The target is an XRE-family DNA-binding transcriptional regulator from Actinomycetes, possibly a single domain of it.

Target sequence: MRTISMQWNLRQVMADRGLFQTSQLLPLLEERGIHLTREHVYRLVTKPPQRLNTDVFVALCDALGCTPNDLVVPVVEQRPAAKTGTTDSGPKIGSLRPVRAKVRRPDGA

Starting nanobody, numbered sequentially along the chain: DVQLVESGGGLVQPGGSLRLSCAASESISSLSLMAWYRQGPGEQRELVAVIFSDGSTNYADSVKGRFTISRDNAKNMVYLLMSNLRPEDTAVYYCNRRVRGPWGQGTQVTVSS

Modelled complex:
């Protein structure tokens, strides 16, 4: 079974440019005609978006000197069905990431 | 694509200064940002300094107060002025436009007594 999810790397790319506060992104976006609230930018940095305006997406790439592939990385897991299900990986799963199927973003274009 | 060529490295004593240069193949006034990274022996490449399109700058904590990034749009040049150099500043220095490269050959800076 193929499980497809998205790794949203905006915070990492910001850190690679020495930007550690979400407020530092606001003037860069405003320079490019993107007028989002501080709260909206905070959510964008801290959570994978379900929908993303393409104008915002390309503005982020330009502002940080990166490509779309730097911000959005597909993650593919291919595993035999029913591997141990809900086995106890409890307090020792610090190196494991929770496996949650994300709803694939519909192509609304 | 913009091609970037680093120069100005060399051997210097602790406490000395160097100015690194990054020549761009296209006008840098149209670019979003320019940055310097460095990679020491056996180390990962790390950010040194960045200058954004609005003129704001960021520096790694280890170089703050000693290094200055600047640009000259008329010459399509980005500079890194390094002062009060220390042995731990020894590395290959790379200028960069895109966060994952491409990377040039860089310019070697060696700080030793």
């Amino acid at each position: 079974m193929r499980t497809i999810s998205m790794q949203w790397n905006l915070r990492q790319v910001m850190a690679d440019r020495g930007l550690f506060q979400t407020s530092q992104l606001l003037p860069l976006l405003e320079e490019r005609g993107i007028h989002l609230t501080r709260e909206h930018v905070y959510r964008l940095v801290t959570k994978p978006p379900q929908r993303l305006n393409t104008d915002v997406f390309v503005a982020l790439c330009d502002a940080l000197g990166c490509t779309p592939n730097d911000l959005v990385v597909p993650v593919v897991e291919q595993r035999p069905a029913a591997k141990t299900g809900t086995t106890d990986s409890g307090p020792k799963i610090g190196s494991l990431r929770p496996v949650r199927a994300k709803v694939r973003r519909p192509d609304g274009a | 694509d913009v091609q970037l060529v680093e120069s100005g490295g060399g051997l210097v004593q602790p406490g000395g200064s160097l100015r690194l240069s990054c020549a761009a193949s296209e006008s840098i006034s149209s670019l979003s940002l320019m940055a310097w990274y460095r990679q020491g022996p056996g180390e990962q490449r790390e950010l040194v300094a960045v200058i954004f399109s609005d003129g704001s700058t960021n520096y790694a904590d280890s170089v703050k107060g000693r290094f200055t990034i600047s640009r000259d749009n008329a010459k399509n040049m980005v500079y890194l002025l390094m002062s009060n150099l220390r042995p731990e500043d020894t590395a290959v220095y790379y200028c960069n436009r895109r966060v994952r490269g491409p990377w040039g050959q860089g310019t070697q800076v060696t700080v030793s007594s």

All structures and binding effects described here are computed, not measured.

The first candidate mutates the binder's Ser32 to Gly, and predicted binding is sharply reduced. This CDR1 serine hydrogen-bonds to the backbone of target Asp62 and rests against Asp62 and Ala63. Glycine has no side chain to do either, which may be why no reliable complex emerges.

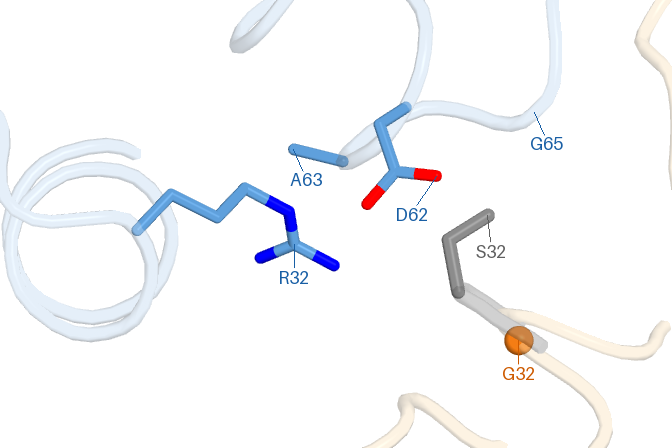
Ser32 to Gly on the incumbent's pose near target Asp62 and Ala63, with the old side chain gray, the new residue orange and target residues blue. Each close-up shows one of several predicted models, with close polar atoms joined by dashes; some don't hold up in repeat predictions, and the text doesn't count them.

Mutating Arg98 to Phe and Arg100 to Tyr is predicted to be very harmful. In the incumbent, still the starting design, these CDR3 arginines lie against target Thr67 and form a salt bridge with target Asp16, respectively. Neutral rings cannot replace that charge pairing, though the uncertain model cannot apportion blame.

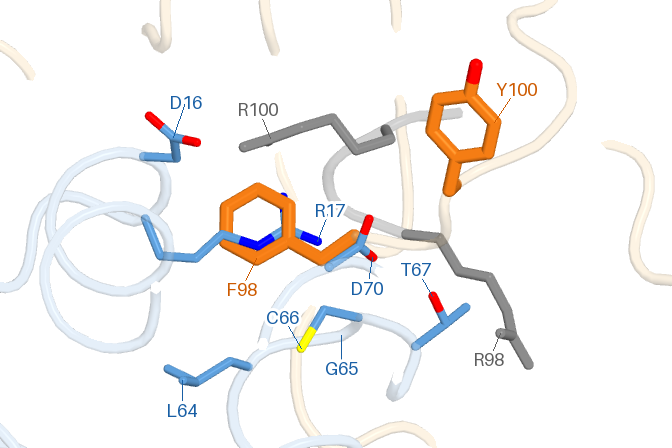
Arg98 to Phe and Arg100 to Tyr, overlaid on the incumbent near target Asp16 and Thr67.

With Val99 to Ala, predicted binding falls steeply. The CDR3 valine nestles among target Asp16, Arg17, Cys66 and Asp70, while its backbone hydrogen-bonds to that of target Gly65. Alanine could make the same bond, so the lack of a dependable pose probably reflects lost side-chain bulk.

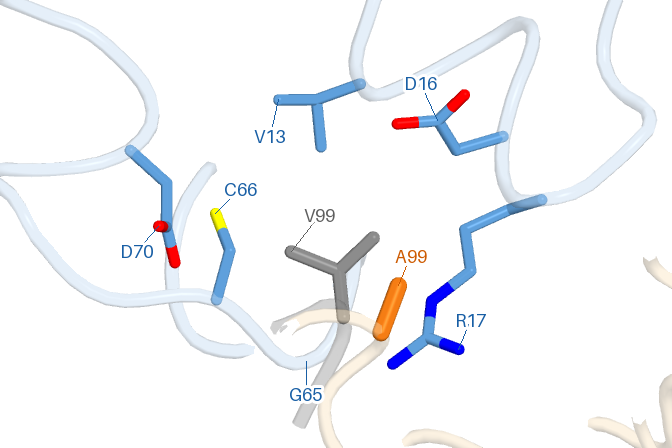
Val99 to Ala, overlaid on the incumbent among target Asp16, Arg17, Cys66 and Asp70.

A candidate combining Ser32 to Gly, Ala35 to Tyr, Asp54 to Arg and Asn96 to Met is predicted to be strongly harmful. It repeats the serine loss, gives up Asn96's hydrogen bond to target Arg17, and puts a large ring where Ala35 grazes that arginine. Asp54 only skirts the target near Glu31. The docking is unresolved, and no single cause stands out.

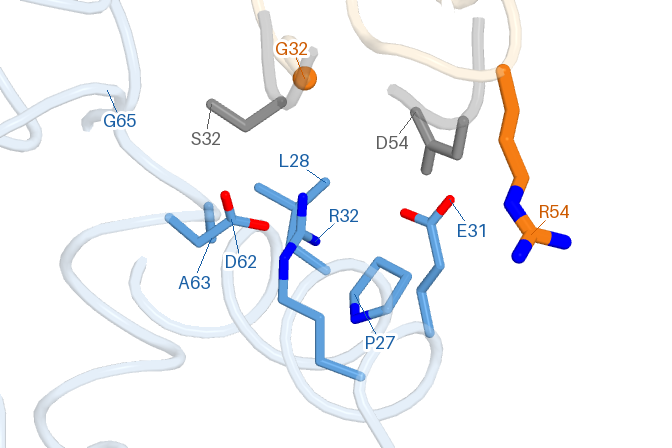
Ser32 to Gly and Asp54 to Arg, overlaid on the incumbent near target Glu31, Arg32 and Asp62.

Ser32 to Gly, Ala35 to Pro, Arg97 to Asn and Val99 to Tyr together improve predicted binding, and this candidate becomes the incumbent. Tyr99 keeps valine's contacts, reaches target Val13 and hydrogen-bonds to target Asp16. Asn97 preserves the backbone bond to target Arg17, which Pro35 touches lightly, while Gly32 loses the bond to target Asp62.

Other contacts shift too. Binder Ser30 gains a backbone hydrogen bond to target Arg32 as Ser53 loses its bond there. Binder Val50 and Asn58 settle against target Gly18 and Phe20, and Phe52 leaves target Arg17 and Leu28. No mutation can take sole credit, but the cost of Gly32 evidently depends on context.

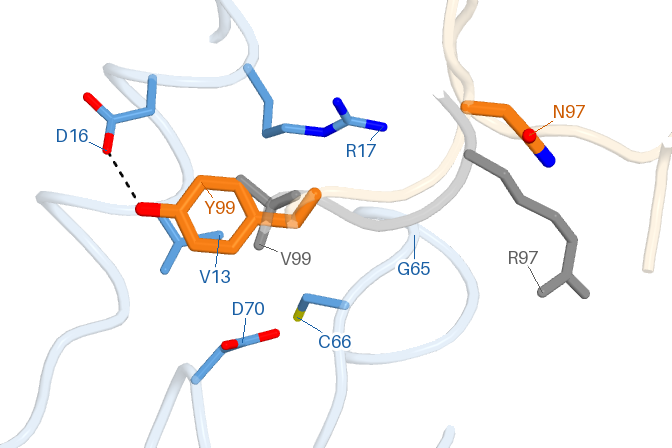
Val99 to Tyr and Arg97 to Asn beside target Val13, Asp16, Arg17 and Gly65.

Predicted binding is greatly reduced by Gly32 to Asp with Leu33 to His. The incumbent's Leu33 leans on target Arg17 and Leu64, and Gly32 brushes target Leu28, Arg32 and Ala63. Polar replacements may suit these partly hydrophobic surroundings poorly, but the model settles on no clear arrangement.

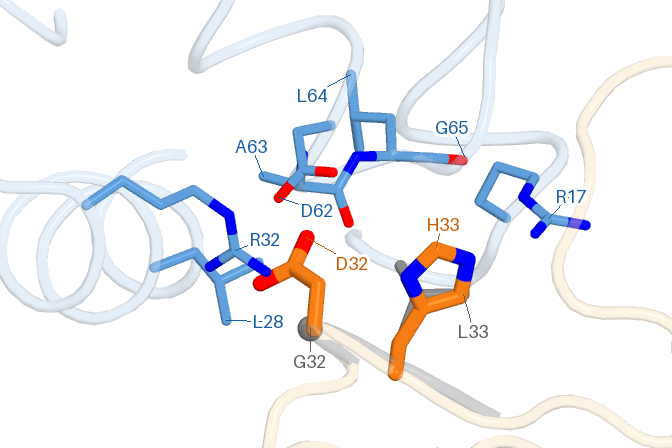
Leu33 to His and Gly32 to Asp, overlaid on the incumbent near target Arg17, Leu28 and Leu64.

The set Val50 to Asp, Phe52 to Asn, Asn96 to Trp and Tyr99 to Glu is predicted to do severe harm, leaving no credible complex. Val50 covers target Gly18 and Phe52 meets target Leu19 and Gln24, so both mutations remove nonpolar contact surface. Glu99 would also bring negative charge near target Asp16 and Asp70, and Trp96 could crowd target Arg17.

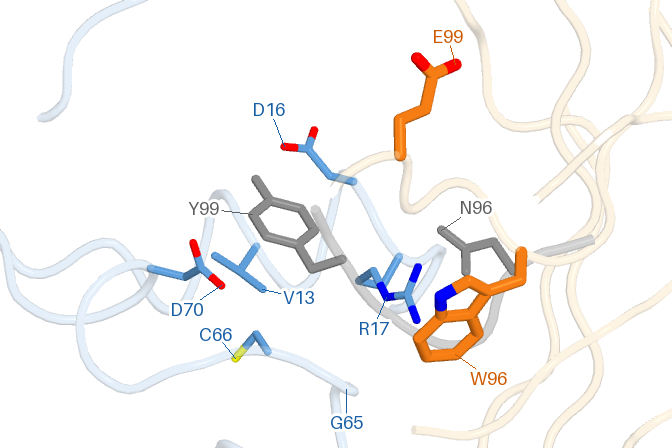
Tyr99 to Glu and Asn96 to Trp, overlaid on the incumbent near target Asp16, Arg17 and Asp70.

When Ser30 goes to Arg, Leu31 to Ser, Phe52 to Met and Arg98 to Gln, predicted binding drops markedly. Arg30 lacks the backbone bond to target Arg32, Ser31 loses leucine's light touch on that residue, and Gln98 only grazes target Gly65, where arginine sat closely. Met52 keeps phenylalanine's partners, and binder Leu47 gains contact with target Gly18. The loosening in CDR1 and CDR3 is a plausible cause.

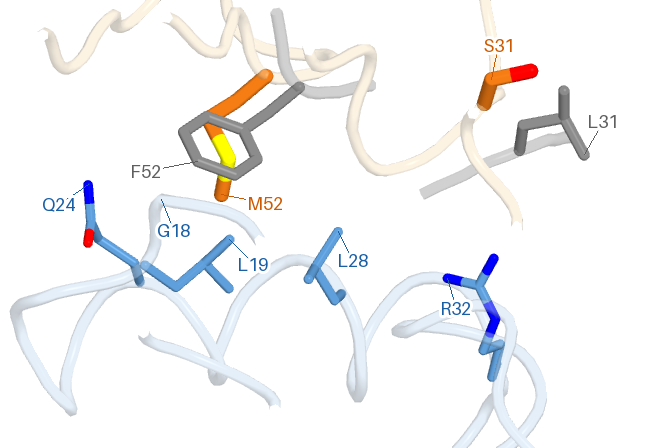
Phe52 to Met and Leu31 to Ser beside target Leu19, Gln24 and Arg32.

Ser30 to Phe, Pro35 to Ala, Asn97 to Thr and Arg98 to Asn are jointly predicted to be very harmful. Ser30 and Asn97 bond to target Arg32 and Arg17 through their backbones, Pro35 borders Arg17, and Arg98 lies against target Gly65. Altered loop shapes might disturb these contacts, but the pose is too uncertain to tell.

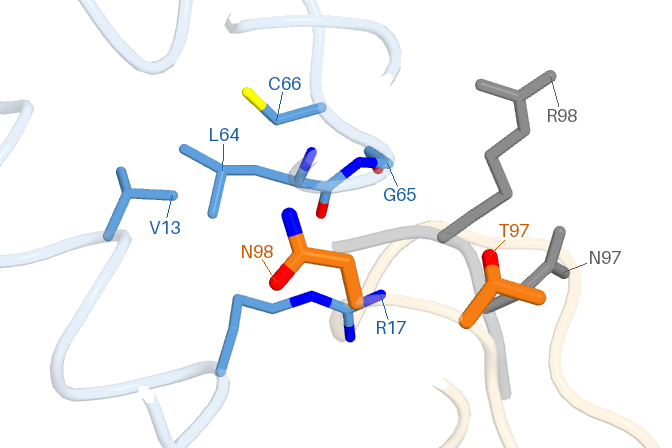
Arg98 to Asn and Asn97 to Thr, overlaid on the incumbent near target Arg17 and Gly65.

Pairing Asn58 to Gly with Tyr99 to Phe leaves predicted binding much reduced, with no trustworthy pose. Asn58 in CDR2 hydrogen-bonds to target Gln24 and the Gly18 backbone, and touches target Phe20. Glycine removes that side chain, while phenylalanine lacks the hydroxyl available for bonding to target Asp16. Either loss could matter.

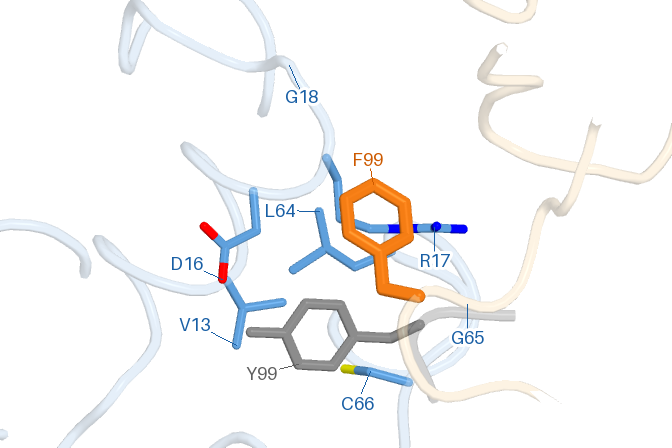
Tyr99 to Phe, overlaid on the incumbent near target Val13, Asp16 and Arg17.

The combination of Gly32 to Ser, Phe52 to Tyr, Asn58 to Arg and Asn97 to Arg is predicted to be harmful. Ser32 hydrogen-bonds to the backbone of target Ala63, and Tyr52 to those of target Arg17 and Gly18, while Arg97 keeps its backbone bond. However, positions 52 and 58 both leave target Gln24. Binder Ser30, Leu33 and Val50 also lose their hold on target Arg32, Leu64 and Gly18, respectively. The new bonds apparently do not repay these losses.

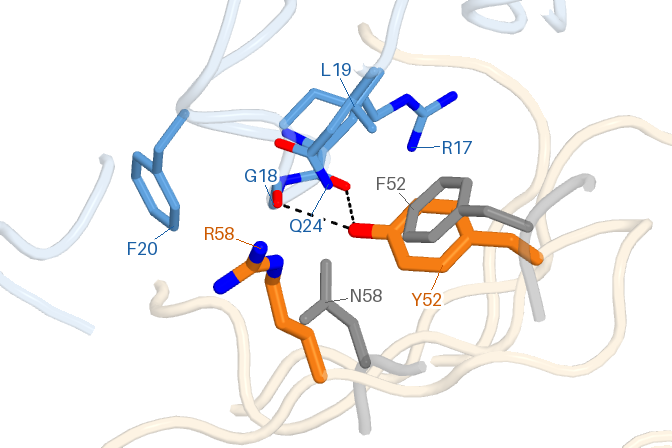
Asn58 to Arg and Phe52 to Tyr beside target Gly18, Leu19, Phe20 and Gln24.

For Gly32 to Ala with Asn97 to Asp, predicted binding is heavily reduced and the docking is doubtful. Alanine adds only a methyl near target Leu28 and Ala63, and aspartate could still offer its backbone to target Arg17. The contacts do not explain the size of this loss.

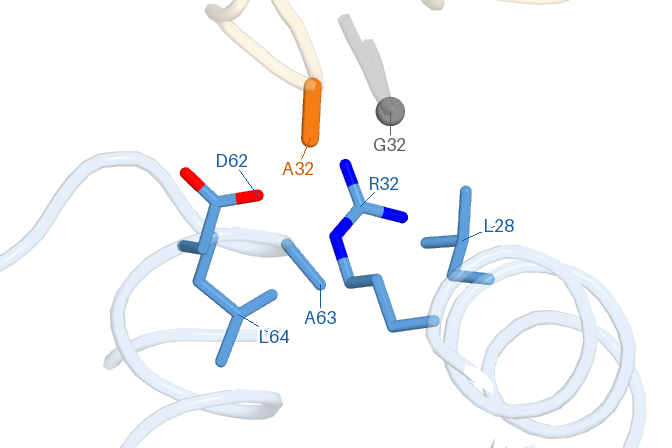
Gly32 to Ala beside target Leu28, Arg32 and Ala63.

Tyr99 to Arg alone is predicted to be very harmful. Arginine retains most of tyrosine's contacts and forms salt bridges with target Asp16 and Asp70, while binder Leu33 slips off target Leu64. The cost of burying a charge beside target Arg17 may outweigh the attractive pairings.

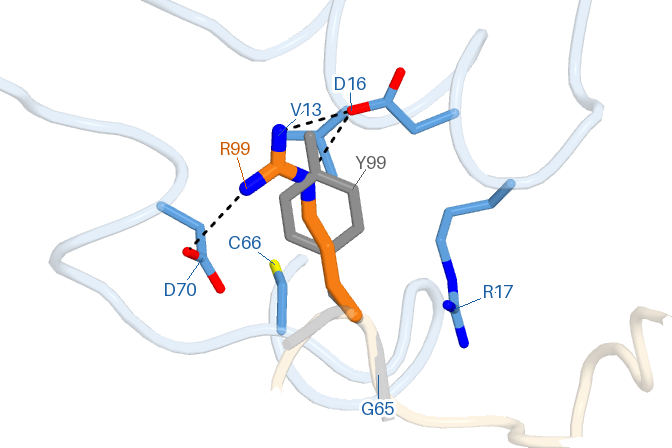
Tyr99 to Arg among target Asp16, Arg17, Cys66 and Asp70.

Asp54 to Gly is predicted to be helpful, and the incumbent now includes it. The CDR2 aspartate grazes target Pro27 and Glu31, whereas glycine lightly touches only Glu31. With no contact gained, the benefit may come from removing a negative charge near the glutamate or from easing the loop's turn.

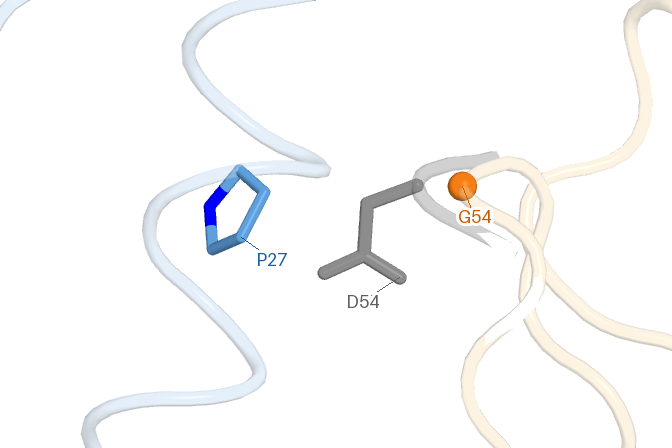
Asp54 to Gly beside target Pro27.

Mutating Pro35 to His and Tyr99 to Leu cuts predicted binding drastically, and no convincing complex forms. Histidine may be too large for proline's place beside target Arg17, while leucine cannot reproduce tyrosine's hydrogen bond to target Asp16. Their effects cannot be separated.

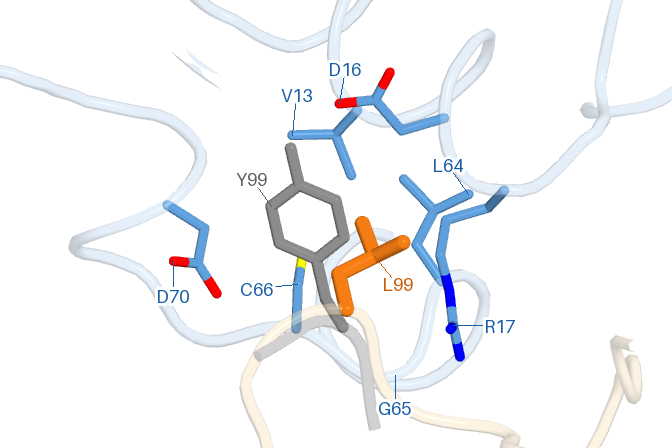
Tyr99 to Leu, overlaid on the incumbent near target Asp16, Arg17 and Cys66.

On its own, Asn96 to Trp is predicted to be severely harmful. The incumbent's asparagine makes only slight contact with target Arg17, yet replacing it leaves the pose unresolved. The bulky indole probably takes space that the arginine needs.

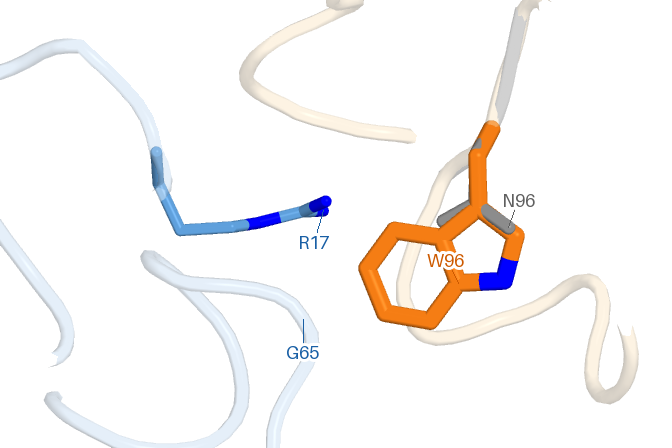
Asn96 to Trp, overlaid on the incumbent near target Arg17 and Gly65.

Predicted binding is improved by Leu31 to Ile with Tyr99 to Ile, and both pass into the incumbent. Ile31 skims target Arg32 as leucine did. Ile99 keeps target Arg17, Cys66 and the Gly65 backbone bond, but gives up Val13, Asp16 and Asp70. Binder Pro35 and Leu47 now fit against target Arg17 and Gly18, while Arg100 loses its packing against target Asp70. A compact residue at 99 may let the binder seat more closely, although Ile31 could also contribute.

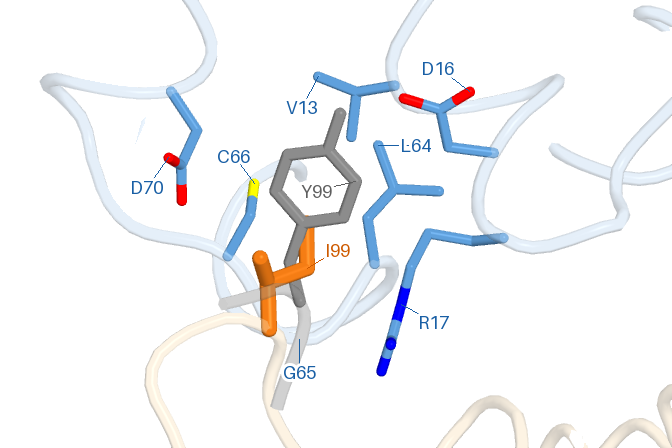
Tyr99 to Ile beside target Arg17, Gly65 and Cys66.

Gly32 to Tyr together with Phe52 to Tyr is predicted to be highly harmful, so the incumbent stands. A ring at 32 may crowd target Leu28, Arg32 and Ala63, and the added hydroxyl at 52 could disturb the fit against target Leu19 and Gln24. Without a reliable pose, both ideas remain tentative.

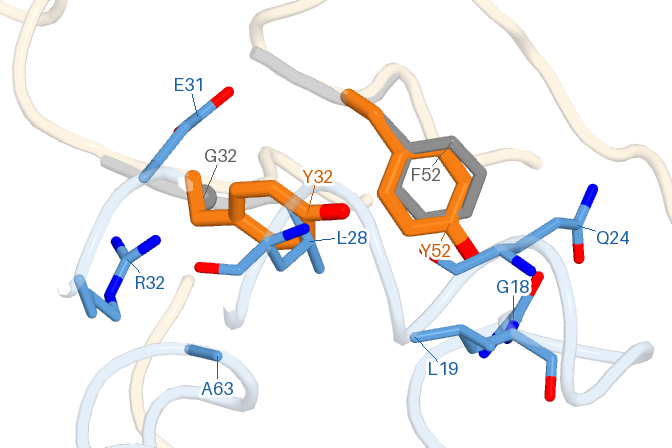
Phe52 to Tyr and Gly32 to Tyr, overlaid on the incumbent near target Leu19, Gln24, Leu28 and Ala63.

The best design carries Leu31 to Ile, Ser32 to Gly, Ala35 to Pro, Asp54 to Gly, Arg97 to Asn and Val99 to Ile. Its interface is modelled with confidence, and predicted binding is greatly improved over the start.

Final sequence: DVQLVESGGGLVQPGGSLRLSCAASESISSIGLMPWYRQGPGEQRELVAVIFSGGSTNYADSVKGRFTISRDNAKNMVYLLMSNLRPEDTAVYYCNNRIRGPWGQGTQVTVSS

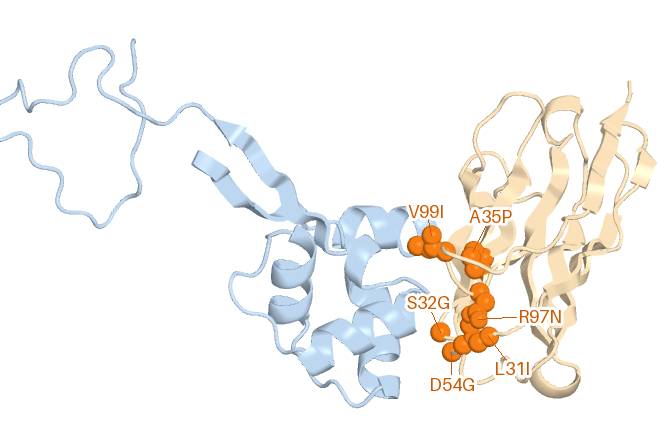
The whole final complex, with the target pale blue, the binder pale orange and side chains that differ from the start as orange spheres.

The predictions favor a binder built around target Arg17. Binder Leu33, Pro35 and Ile99 supply nonpolar contact to it, while framework Tyr37, Asn96 and the backbone of Asn97 supply hydrogen bonds. Position 99 also bonds to the backbone of target Gly65 and appears to need an uncharged side chain of some bulk, such as isoleucine or tyrosine. Next to it, binder Arg98 rests on target Gly65 and Arg100 pairs with target Asp70.

Along the target's stretch from Gly18 to Gln24, the models favor hydrophobic binder residues at 47, 50 and 52, with Asn58 providing hydrogen bonds. Near target Glu31 and Arg32, they favor small residues: Ser30 and Ser53 for hydrogen bonding, and glycine at 54. Glycine at binder position 32 is tolerated only with accompanying mutations.

The clearest things to avoid are alanine or arginine at 99 and tryptophan at 96, each predicted to be very harmful alone. Extra salt bridges or hydrogen bonds deserve caution when they come at the expense of nonpolar contacts such as binder Leu33 against target Leu64.